A lysine juts from a helix of the DUF5615 domain-containing protein from Pedobacter, offering a binder both a positive tip and a long, greasy stem. Beside that helix runs a strand whose backbone is available for hydrogen bonding. Together they form the core of the site that a nanobody addresses here.

Target sequence: MNNWEIWTDTNISPIIAKWLSEYTNFKTKSSFSLNLHSVDDFTIFRMAQIKKNVIIISKDSDFKELIDWFGAPPKLILIKFGNCSNKLFWQKLEPKINSALEVLLNKKEEVNVISIT

Starting nanobody: EVQLVESGGGVVQPGGSLRLSCAASGFTDSYFVDYWYRQAAGIERELIAAINNEGSTEYVDSVKGRFTISRDNSENTMYLQMNSLRAEDTGLYYCARLGLIKTPRPGQAIITDSWGQGTLVTVSS

The two are predicted to dock like this:
């Protein structure tokens, strides 16, 4: 199951990546920890394509457009919350994240992009 | 349009029982998790029980052994059987569903939650 890892985009605080790693038991890397925080979305996408078993978590629809054009992998969780504190962000994400991951990794569902609202 | 409607709240004495119902409508997806939450005056809303689409259940310790969550799929209704009620169980009880909605675009889905309006349970001596 679990050779997949999570990459959180620059618009998601590294503390959220830490909480994701603790809560989900997925290896979770922030853009900062990957030294990608100054790198554009297309470059990040290409690196995720090469790694293959990557789930990107982002607030930005640019990765959804890249998956539309180039296909999966990587897979995407697109966060559609408004601007909010890290505490509120986590409160909204926590109850949904394990379900989102389960659906993305279930081959029978054939889902590559989940928006969380 | 999706909707959750709670019912079955009321006034009971300590040690009494109530059965809450949560009728779901407008949901078409087979993947979901249903929850009961409660909120006492001046306290944050707390999760008390959950049941997933496969029937697996979980409870917080304070209600374990006293409350039973169940679901009747033929009626699209979830239940909370509450026994041995205590004064601290008084509160507004909400049902909620975490659900998956597949979009018309292949490979895309939305995960969102839906909430009922709540039903009041009062346990008074």
């Amino acid at each position: 199951m679990n050779n997949w890892e999570i990459w959180t985009d620059t618009n998601i605080s590294p503390i959220i990546a830490k909480w994701l790693s603790e809560y989900t038991n997925f290896k979770t890397k922030s853009s900062f920890s990957l030294n990608l925080h100054s790198v554009d979305d297309f470059t990040i996408f290409r690196m995720a394509q090469i790694k293959k078993n990557v789930i990107i978590i982002s607030k930005d629809s640019d990765f959804k457009e890249l998956i539309d054009w180039f296909g999966a992998p990587p897979k995407l969780i697109l966060i559609k919350f408004g601007n909010c504190s890290n505490k509120l962000f986590w409160q909204k994400l926590e109850p949904k994240i394990n379900s989102a991951l389960e659906v993305l990794l279930n081959k029978k569902e054939e889902v590559n992009v989940i928006s969380i609202t | 349009e999706v909707q959750l409607v709670e019912s079955g709240g009321g006034v009971v004495q300590p040690g009494g029982s109530l059965r809450l119902s949560c009728a779901a409508s407008g949901f078409t997806d087979s993947y979901f998790v249903d929850y009961w939450y409660r909120q006492a005056a001046g306290i944050e809303r707390e999760l008390i029980a959950a049941i997933n689409n496969e029937g697996s259940t979980e409870y917080v310790d304070s209600v374990k052994g006293r409350f039973t969550i169940s679901r009747d799929n033929s009626e699209n209704t979830m239940y909370l059987q509450m026994n041995s009620l205590r004064a601290e169980d008084t509160g507004l009880y909400y049902c909620a569903r975490l659900g998956l909605i597949k979009t018309p675009r292949p490979g895309q889905a939305i995960i969102t939650d839906s909430w009922g309006q709540g039903t009041l349970v009062t346990v008074s001596s």

All structures and effects on binding described below come from computational prediction, and none is measured in a laboratory. Residues are numbered sequentially along each chain, without an antibody numbering scheme.

The lysine is target K96, and it meets L98, I111 and D113 from the nanobody's third binding loop, CDR3. That loop also pairs with the target strand through the backbones of binder G107, A109 and I111, while Y31 in CDR1 rests on the helix. Each variant is compared with the baseline, the best design so far, and its replacements are kept only if the prediction improves.

Q: What happens when L98H and I111V are made together in CDR3?

A: The calculation strongly disfavors the pair. In the baseline, binder L98 leans on target K96, and binder I111 nestles among target K96, S99, A100 and I114. The variant cannot be placed reliably on the target, so its contacts are unknown. Lost hydrophobic packing is a plausible cause, but neither replacement can be singled out.

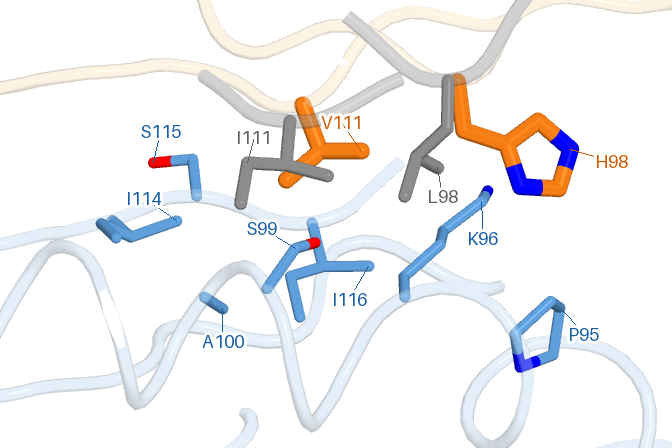
Binder I111V and L98H near target K96, S99, A100 and I114, with old side chains in gray, new ones in orange and target residues in blue. Dashes in these pictures mark polar contacts in a single prediction; a bond that most other predictions lack is treated as absent in the text.

Q: How does I111L fare in CDR3?

A: Predicted affinity rises sharply, and this variant becomes the baseline. Leucine keeps the backbone hydrogen bonds to target S115 and T117 and still touches K96, S99 and A100, though no longer I114. Elsewhere, binder K102 settles against target V111. The contacts alone do not explain so large a gain. Leucine branches farther from the backbone than isoleucine, which may fit better between helix and strand.

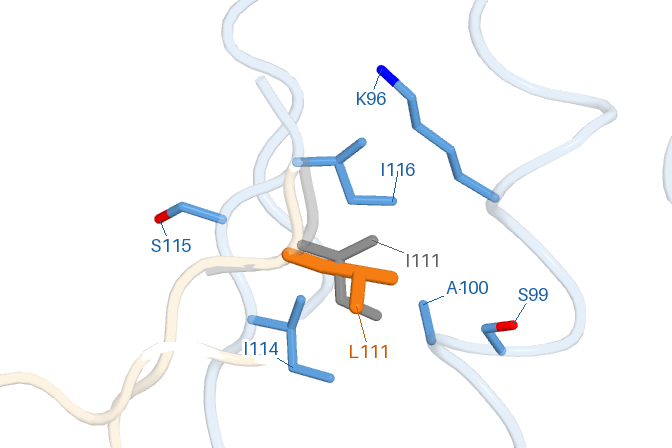
Binder I111L among target K96, S99, A100 and I114.

Q: What does L111V do at the same position?

A: It is predicted to be very damaging, so leucine stays. Where leucine reaches target K96, S99 and A100, valine leaves the model without a trustworthy binding arrangement. Valine is shorter and, like isoleucine, branches right beside the backbone, which suggests that both reach and shape matter here.

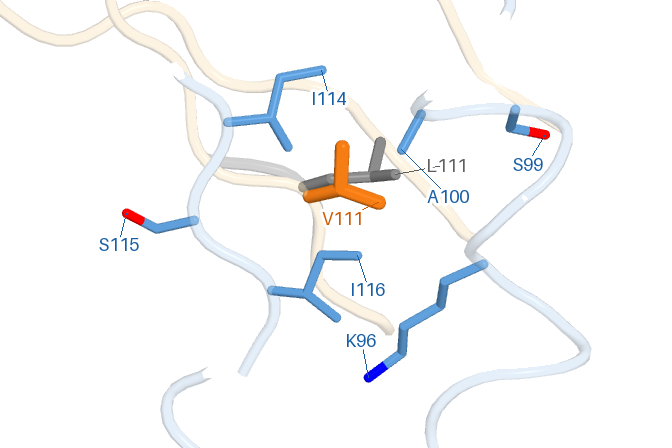
Binder L111V with target K96, S99, A100 and I114.

Q: How does the prediction respond to Y31T in CDR1?

A: Predicted affinity falls. Tyrosine lies across target S99, E102 and V103 and hydrogen bonds to S99 and E102. Threonine makes no lasting contact, and binder K102 also loses its hold on target V111. Although threonine has a hydroxyl, it is probably too short to cover the helix as the ring does.

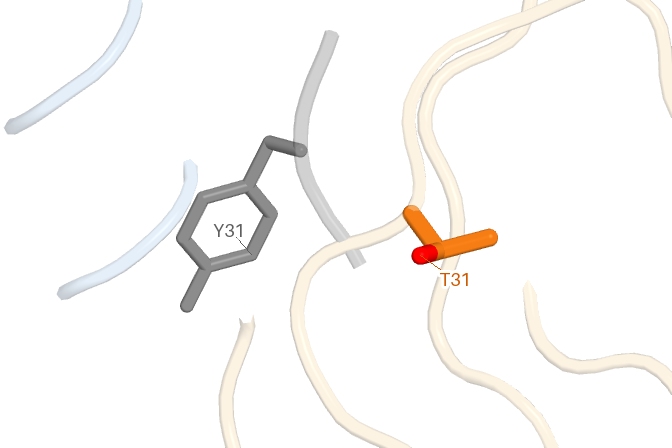
Binder Y31T, with the old binder overlaid on the new pose and no target residue near enough to draw.

Q: What is the effect of G107Y in CDR3?

A: The replacement is predicted to be tolerated, with no real gain, so glycine remains. The backbone hydrogen bonds to target N112 and V113 survive, and the new ring rests against E110 and N112. There is apparently room for a large side chain, but added contact need not improve a design.

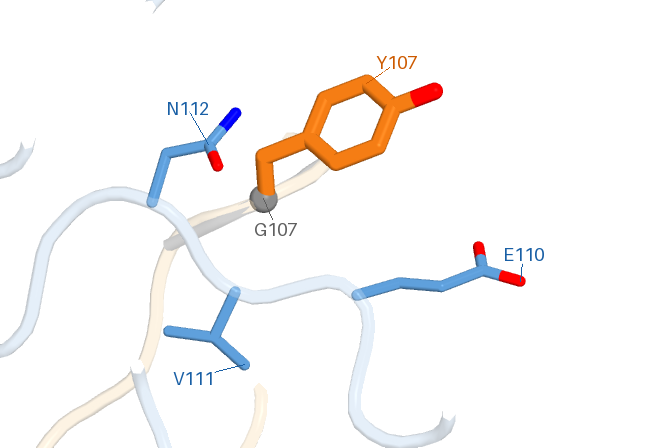
Binder G107Y beside target E110, V111 and N112.

Q: What about Y31S in CDR1?

A: This variant is heavily disfavored by the calculation. Serine gives up tyrosine's contacts with target S99, E102 and V103 and only grazes E109. Binder K102 again parts from target V111. As with threonine, the likely lesson is that a small polar group cannot stand in for a broad ring.

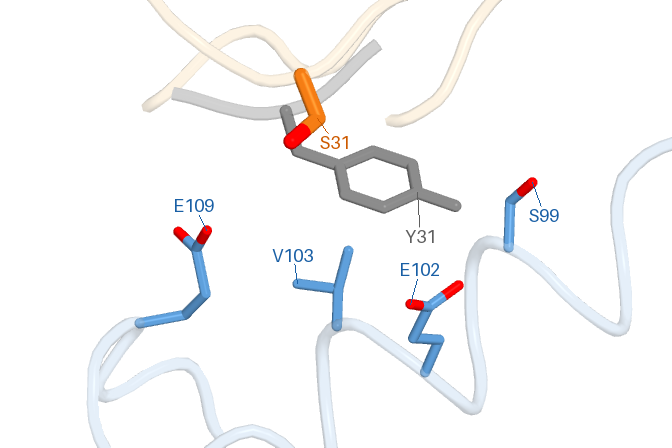
Binder Y31S with target S99, E102, V103 and E109.

Q: What follows from the charge reversal E58K in CDR2?

A: Predicted affinity holds about level, and the baseline is unchanged. Neither glutamate nor lysine engages the target consistently from this position, which probably explains why the sign of the charge makes so little difference.

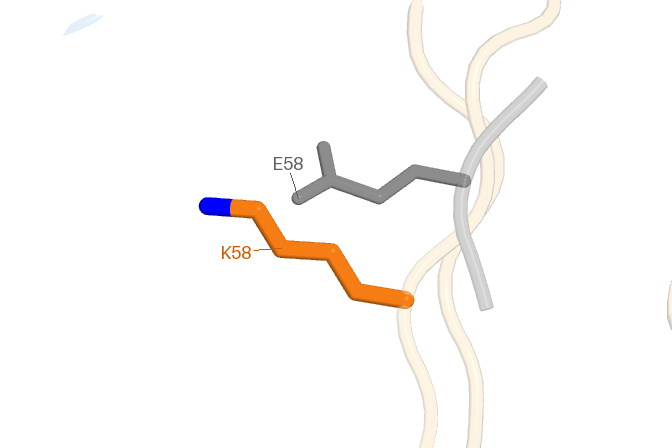
Binder E58K, with no target residue close enough to show.

Q: How do L100F and Q108F perform together in CDR3?

A: They are predicted to be very harmful. In the baseline, binder L100 touches target V103, while binder Q108 lies against target V113 and hydrogen bonds to D68. With the phenylalanines, no dependable complex emerges. Crowding at position 100 or loss of the polar group at 108 could be responsible, and this variant cannot separate them.

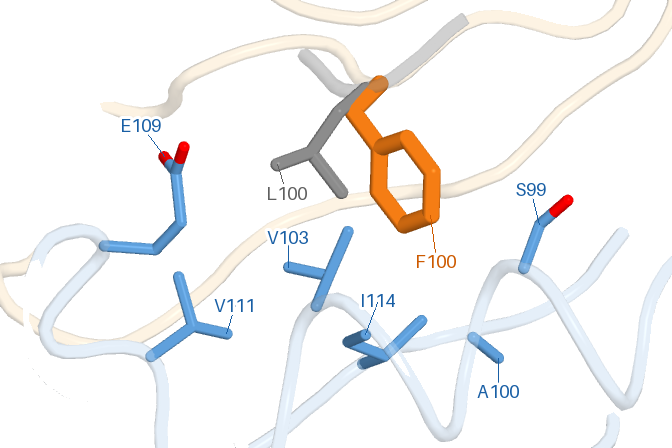
Binder L100F near target A100, V103, V111 and I114.

Q: What comes of K102R in CDR3?

A: The calculation favors it, and R102 joins L111 in the baseline. Like lysine, arginine forms a salt bridge with target E109 and a hydrogen bond to that residue's backbone. Its contact with target V111 goes, as does that of binder L111 with target K96, and binder D29 now sits near the similarly charged target E109. These shifts do not account for the gain, though arginine's broad charged group may engage E109 with better geometry.

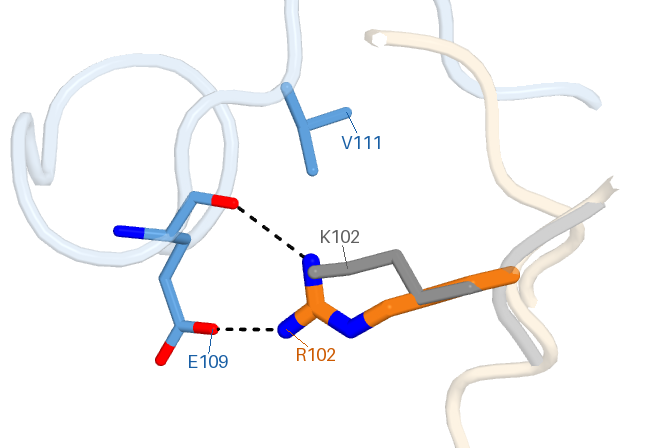
Binder K102R beside target E109 and V111.

Q: What happens with Q108Y and L111Y, both in CDR3?

A: Predicted affinity falls steeply. Binder Y108 retains glutamine's contacts with target D68 and V113 and adds K64. Binder Y111 keeps its backbone pairing, touches target K96 and hydrogen bonds to S99, but leaves A100. Meanwhile, binder Y31 loses target S99 and binder A109 loses target V111. The added bulk may be displacing neighbors, although the blame cannot be assigned to either tyrosine alone.

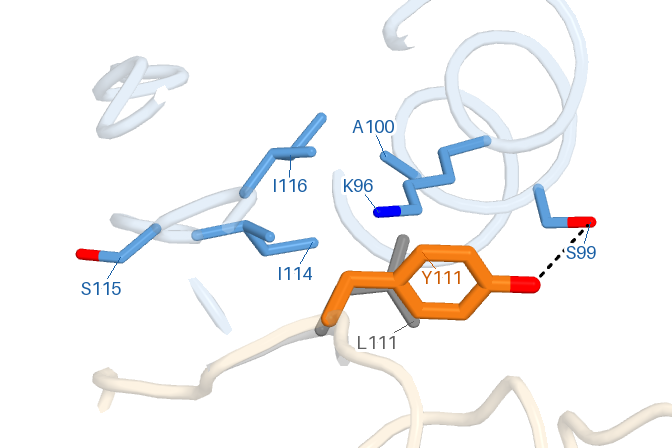
Binder L111Y among target K96, S99, A100 and I114.

Q: How does R105Y in CDR3 compare with the baseline?

A: It is predicted to be harmless but no better, so arginine stays. Binder R105 forms a salt bridge with target D68, whereas tyrosine finds no stable partner. Binder E54 also comes near target E102, another negative charge. Since the outcome hardly moves, the salt bridge appears to contribute little.

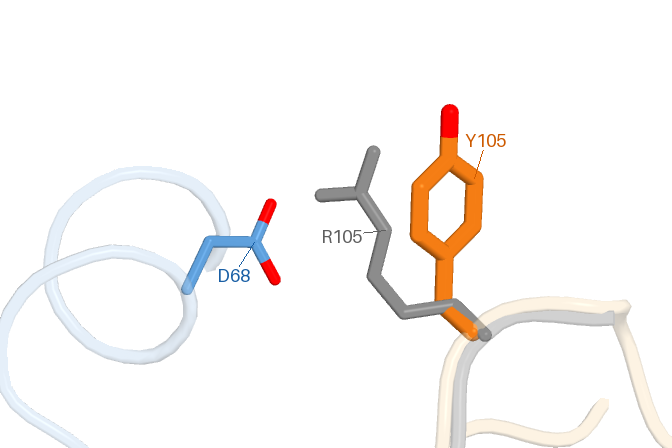
Binder R105Y with target D68.

Q: What does D113G do, farther along CDR3?

A: This replacement is predicted to be damaging. Aspartate pairs with the charge of target K96, and glycine offers nothing in its place, although binder L111 regains contact with that lysine. The cost could come from removing the side chain's contact or from the extra flexibility glycine gives the loop.

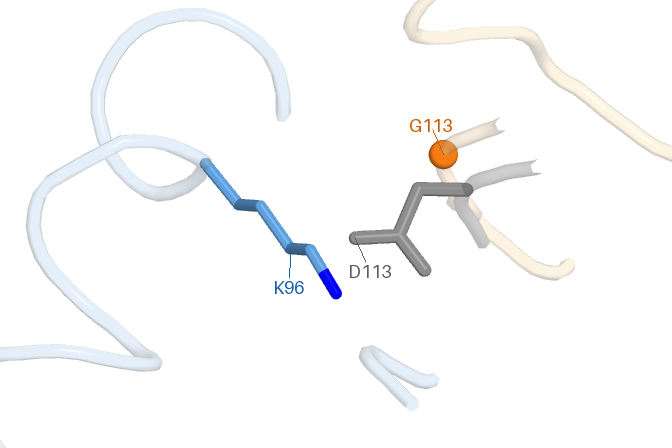
Binder D113G next to target K96.

Q: What is the result of combining G99Y and Q108E in CDR3?

A: The pair is predicted to be advantageous, and both enter the baseline. Binder position 108 trades a hydrogen bond to target D68 for a salt bridge with K64, while staying against V113. Binder position 99 has no persistent target contact before or after, and binder L111 picks up target K96 and I114. The new charge pair is an appealing explanation, but tyrosine might also steady the loop, so the credit belongs to the combination.

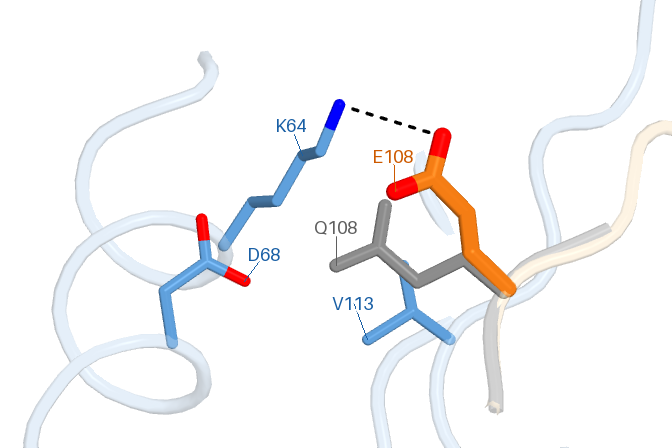
Binder Q108E with target K64, D68 and V113.

Q: How does R105N fare in CDR3?

A: Predicted affinity is essentially unchanged, and the replacement is not kept. Asparagine makes a neutral hydrogen bond to target D68 in place of arginine's salt bridge. Together with the tyrosine result, this suggests that the position does not need a positive charge.

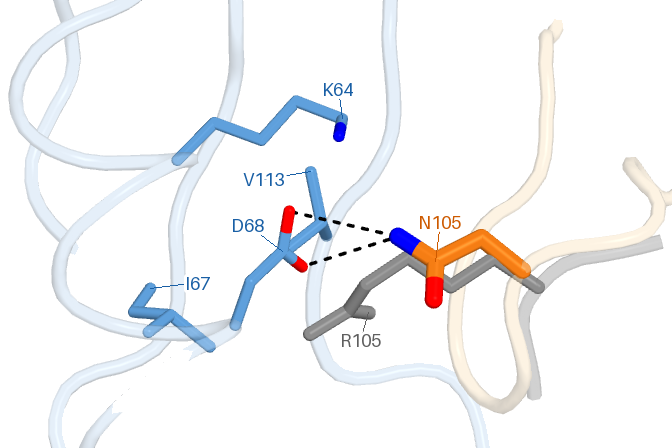
Binder R105N near target K64, I67 and D68.

Q: What about reversing a CDR3 charge with D113R?

A: The reversal is predicted to be tolerated, without displacing the baseline. The salt bridge to target K96 disappears, and arginine lies against P95 instead. Binder L100 gains contact with target I114, while binder L111 loses its backbone bond to target T117. The salt bridge thus seems replaceable, and glycine's problem may be having no side chain at all.

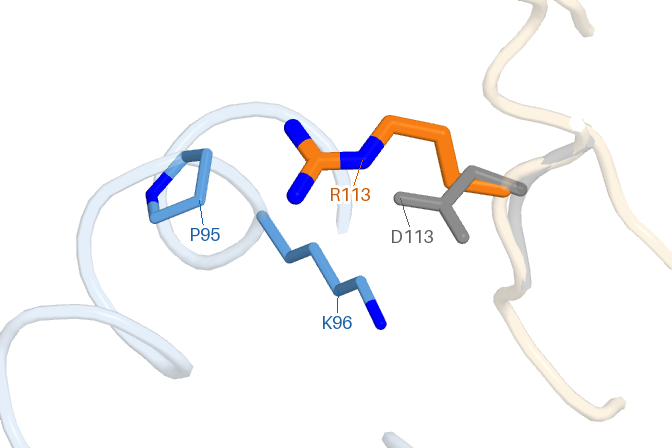
Binder D113R beside target P95 and K96.

Q: What happens when R105Y is paired with A109I in CDR3?

A: The calculation disfavors this variant. Tyrosine again lets go of target D68. Isoleucine keeps alanine's contact with target V111 and adds I114, but its backbone releases V113 while still holding S115. Binder G107 and R102 lose hydrogen bonds to the backbones of target N112 and E109, respectively, although binder E108 gains a salt bridge with target K80. Because R105Y is neutral on an earlier baseline, a bulky residue 109 prying at the strand pairing is the likelier cause, but A109I is not tested alone.

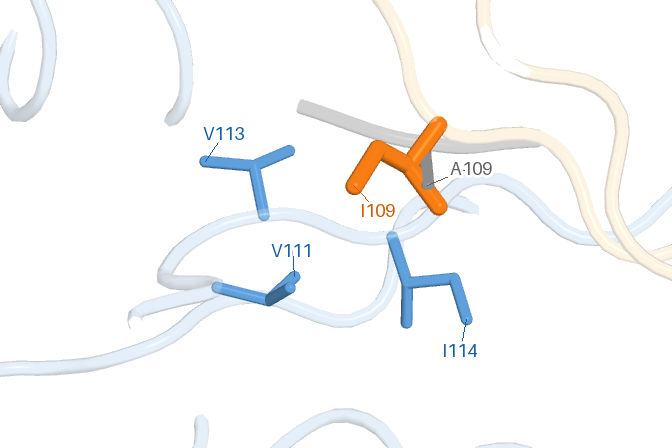
Binder A109I with target V111, V113 and I114.

Q: What is the effect of Y31F in CDR1?

A: Predicted affinity stays about the same, and tyrosine is retained. Phenylalanine cannot hydrogen bond to target S99 or E102, yet it still covers them and V103. Set beside the threonine and serine variants, this points to the ring as the important part and the hydroxyl as optional.

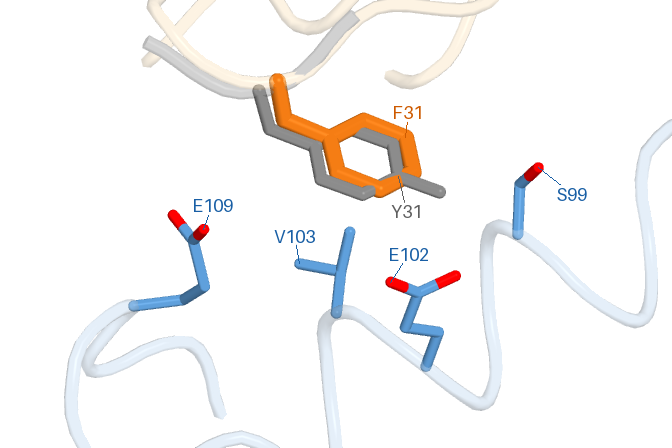
Binder Y31F with target S99, E102 and V103.

Q: How does the prediction respond to L98D in CDR3?

A: The replacement is predicted to be severely harmful, so leucine remains. Aspartate swaps nonpolar contact with target K96 for a salt bridge to it, while binder L111 and T112 lose their hydrogen bonds to target T117. The lysine's stem may be the better partner here, since a charge pair might not repay the cost of shedding water and disturbing the nearby pairing.

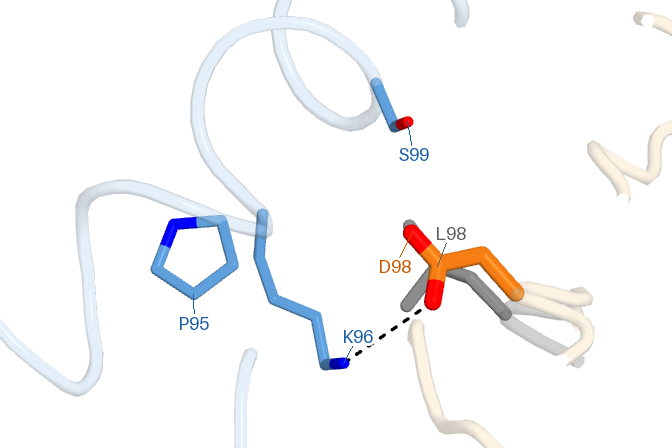
Binder L98D near target P95, K96 and S99.

The best design in the series carries G99Y, K102R, Q108E and I111L. The calculation favors it by a wide margin over the start and models its interface with confidence.

Final nanobody: EVQLVESGGGVVQPGGSLRLSCAASGFTDSYFVDYWYRQAAGIERELIAAINNEGSTEYVDSVKGRFTISRDNSENTMYLQMNSLRAEDTGLYYCARLYLIRTPRPGEAILTDSWGQGTLVTVSS

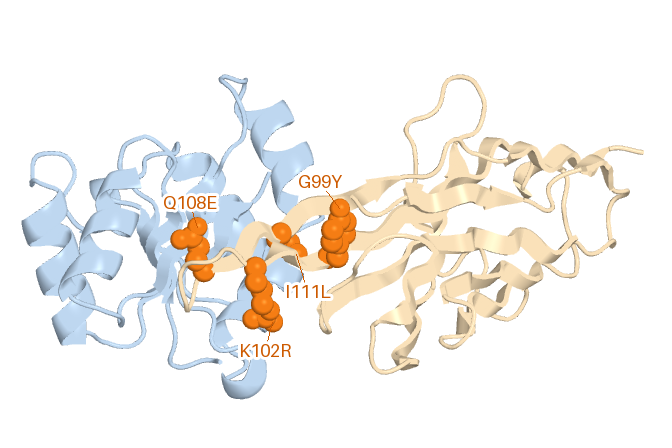
The whole final complex, with the target in pale blue, the binder in pale orange and side chains that differ from the start as orange spheres.

Against this target, the predictions favor a CDR3 that pairs its backbone with target N112, V113, S115 and T117 through binder positions 107, 109 and 111. Leucine is the preferred side chain among those tried at 111, where it fits between helix and strand, and a small alanine looks the safer choice at 109. Along the helix, the preference is for an aromatic ring at binder 31, covering target S99, E102 and V103, and for leucine at binder 98, against target K96.

Around that core, the calculation favors arginine at binder 102, facing target E109, and glutamate at binder 108, facing target K64, the latter tested only alongside tyrosine at 99. Binder positions 58, 105 and 107 accept the single replacements tried, and 113 accepts either charge.

The predictions argue against valine at binder 111, small polar residues at 31, aspartate at 98 and glycine at 113. They also disfavor the aromatic pairs tried at 100 and 108 and at 108 and 111. Overall, they reward side chains that fit snugly against the helix while leaving the backbone pairing intact.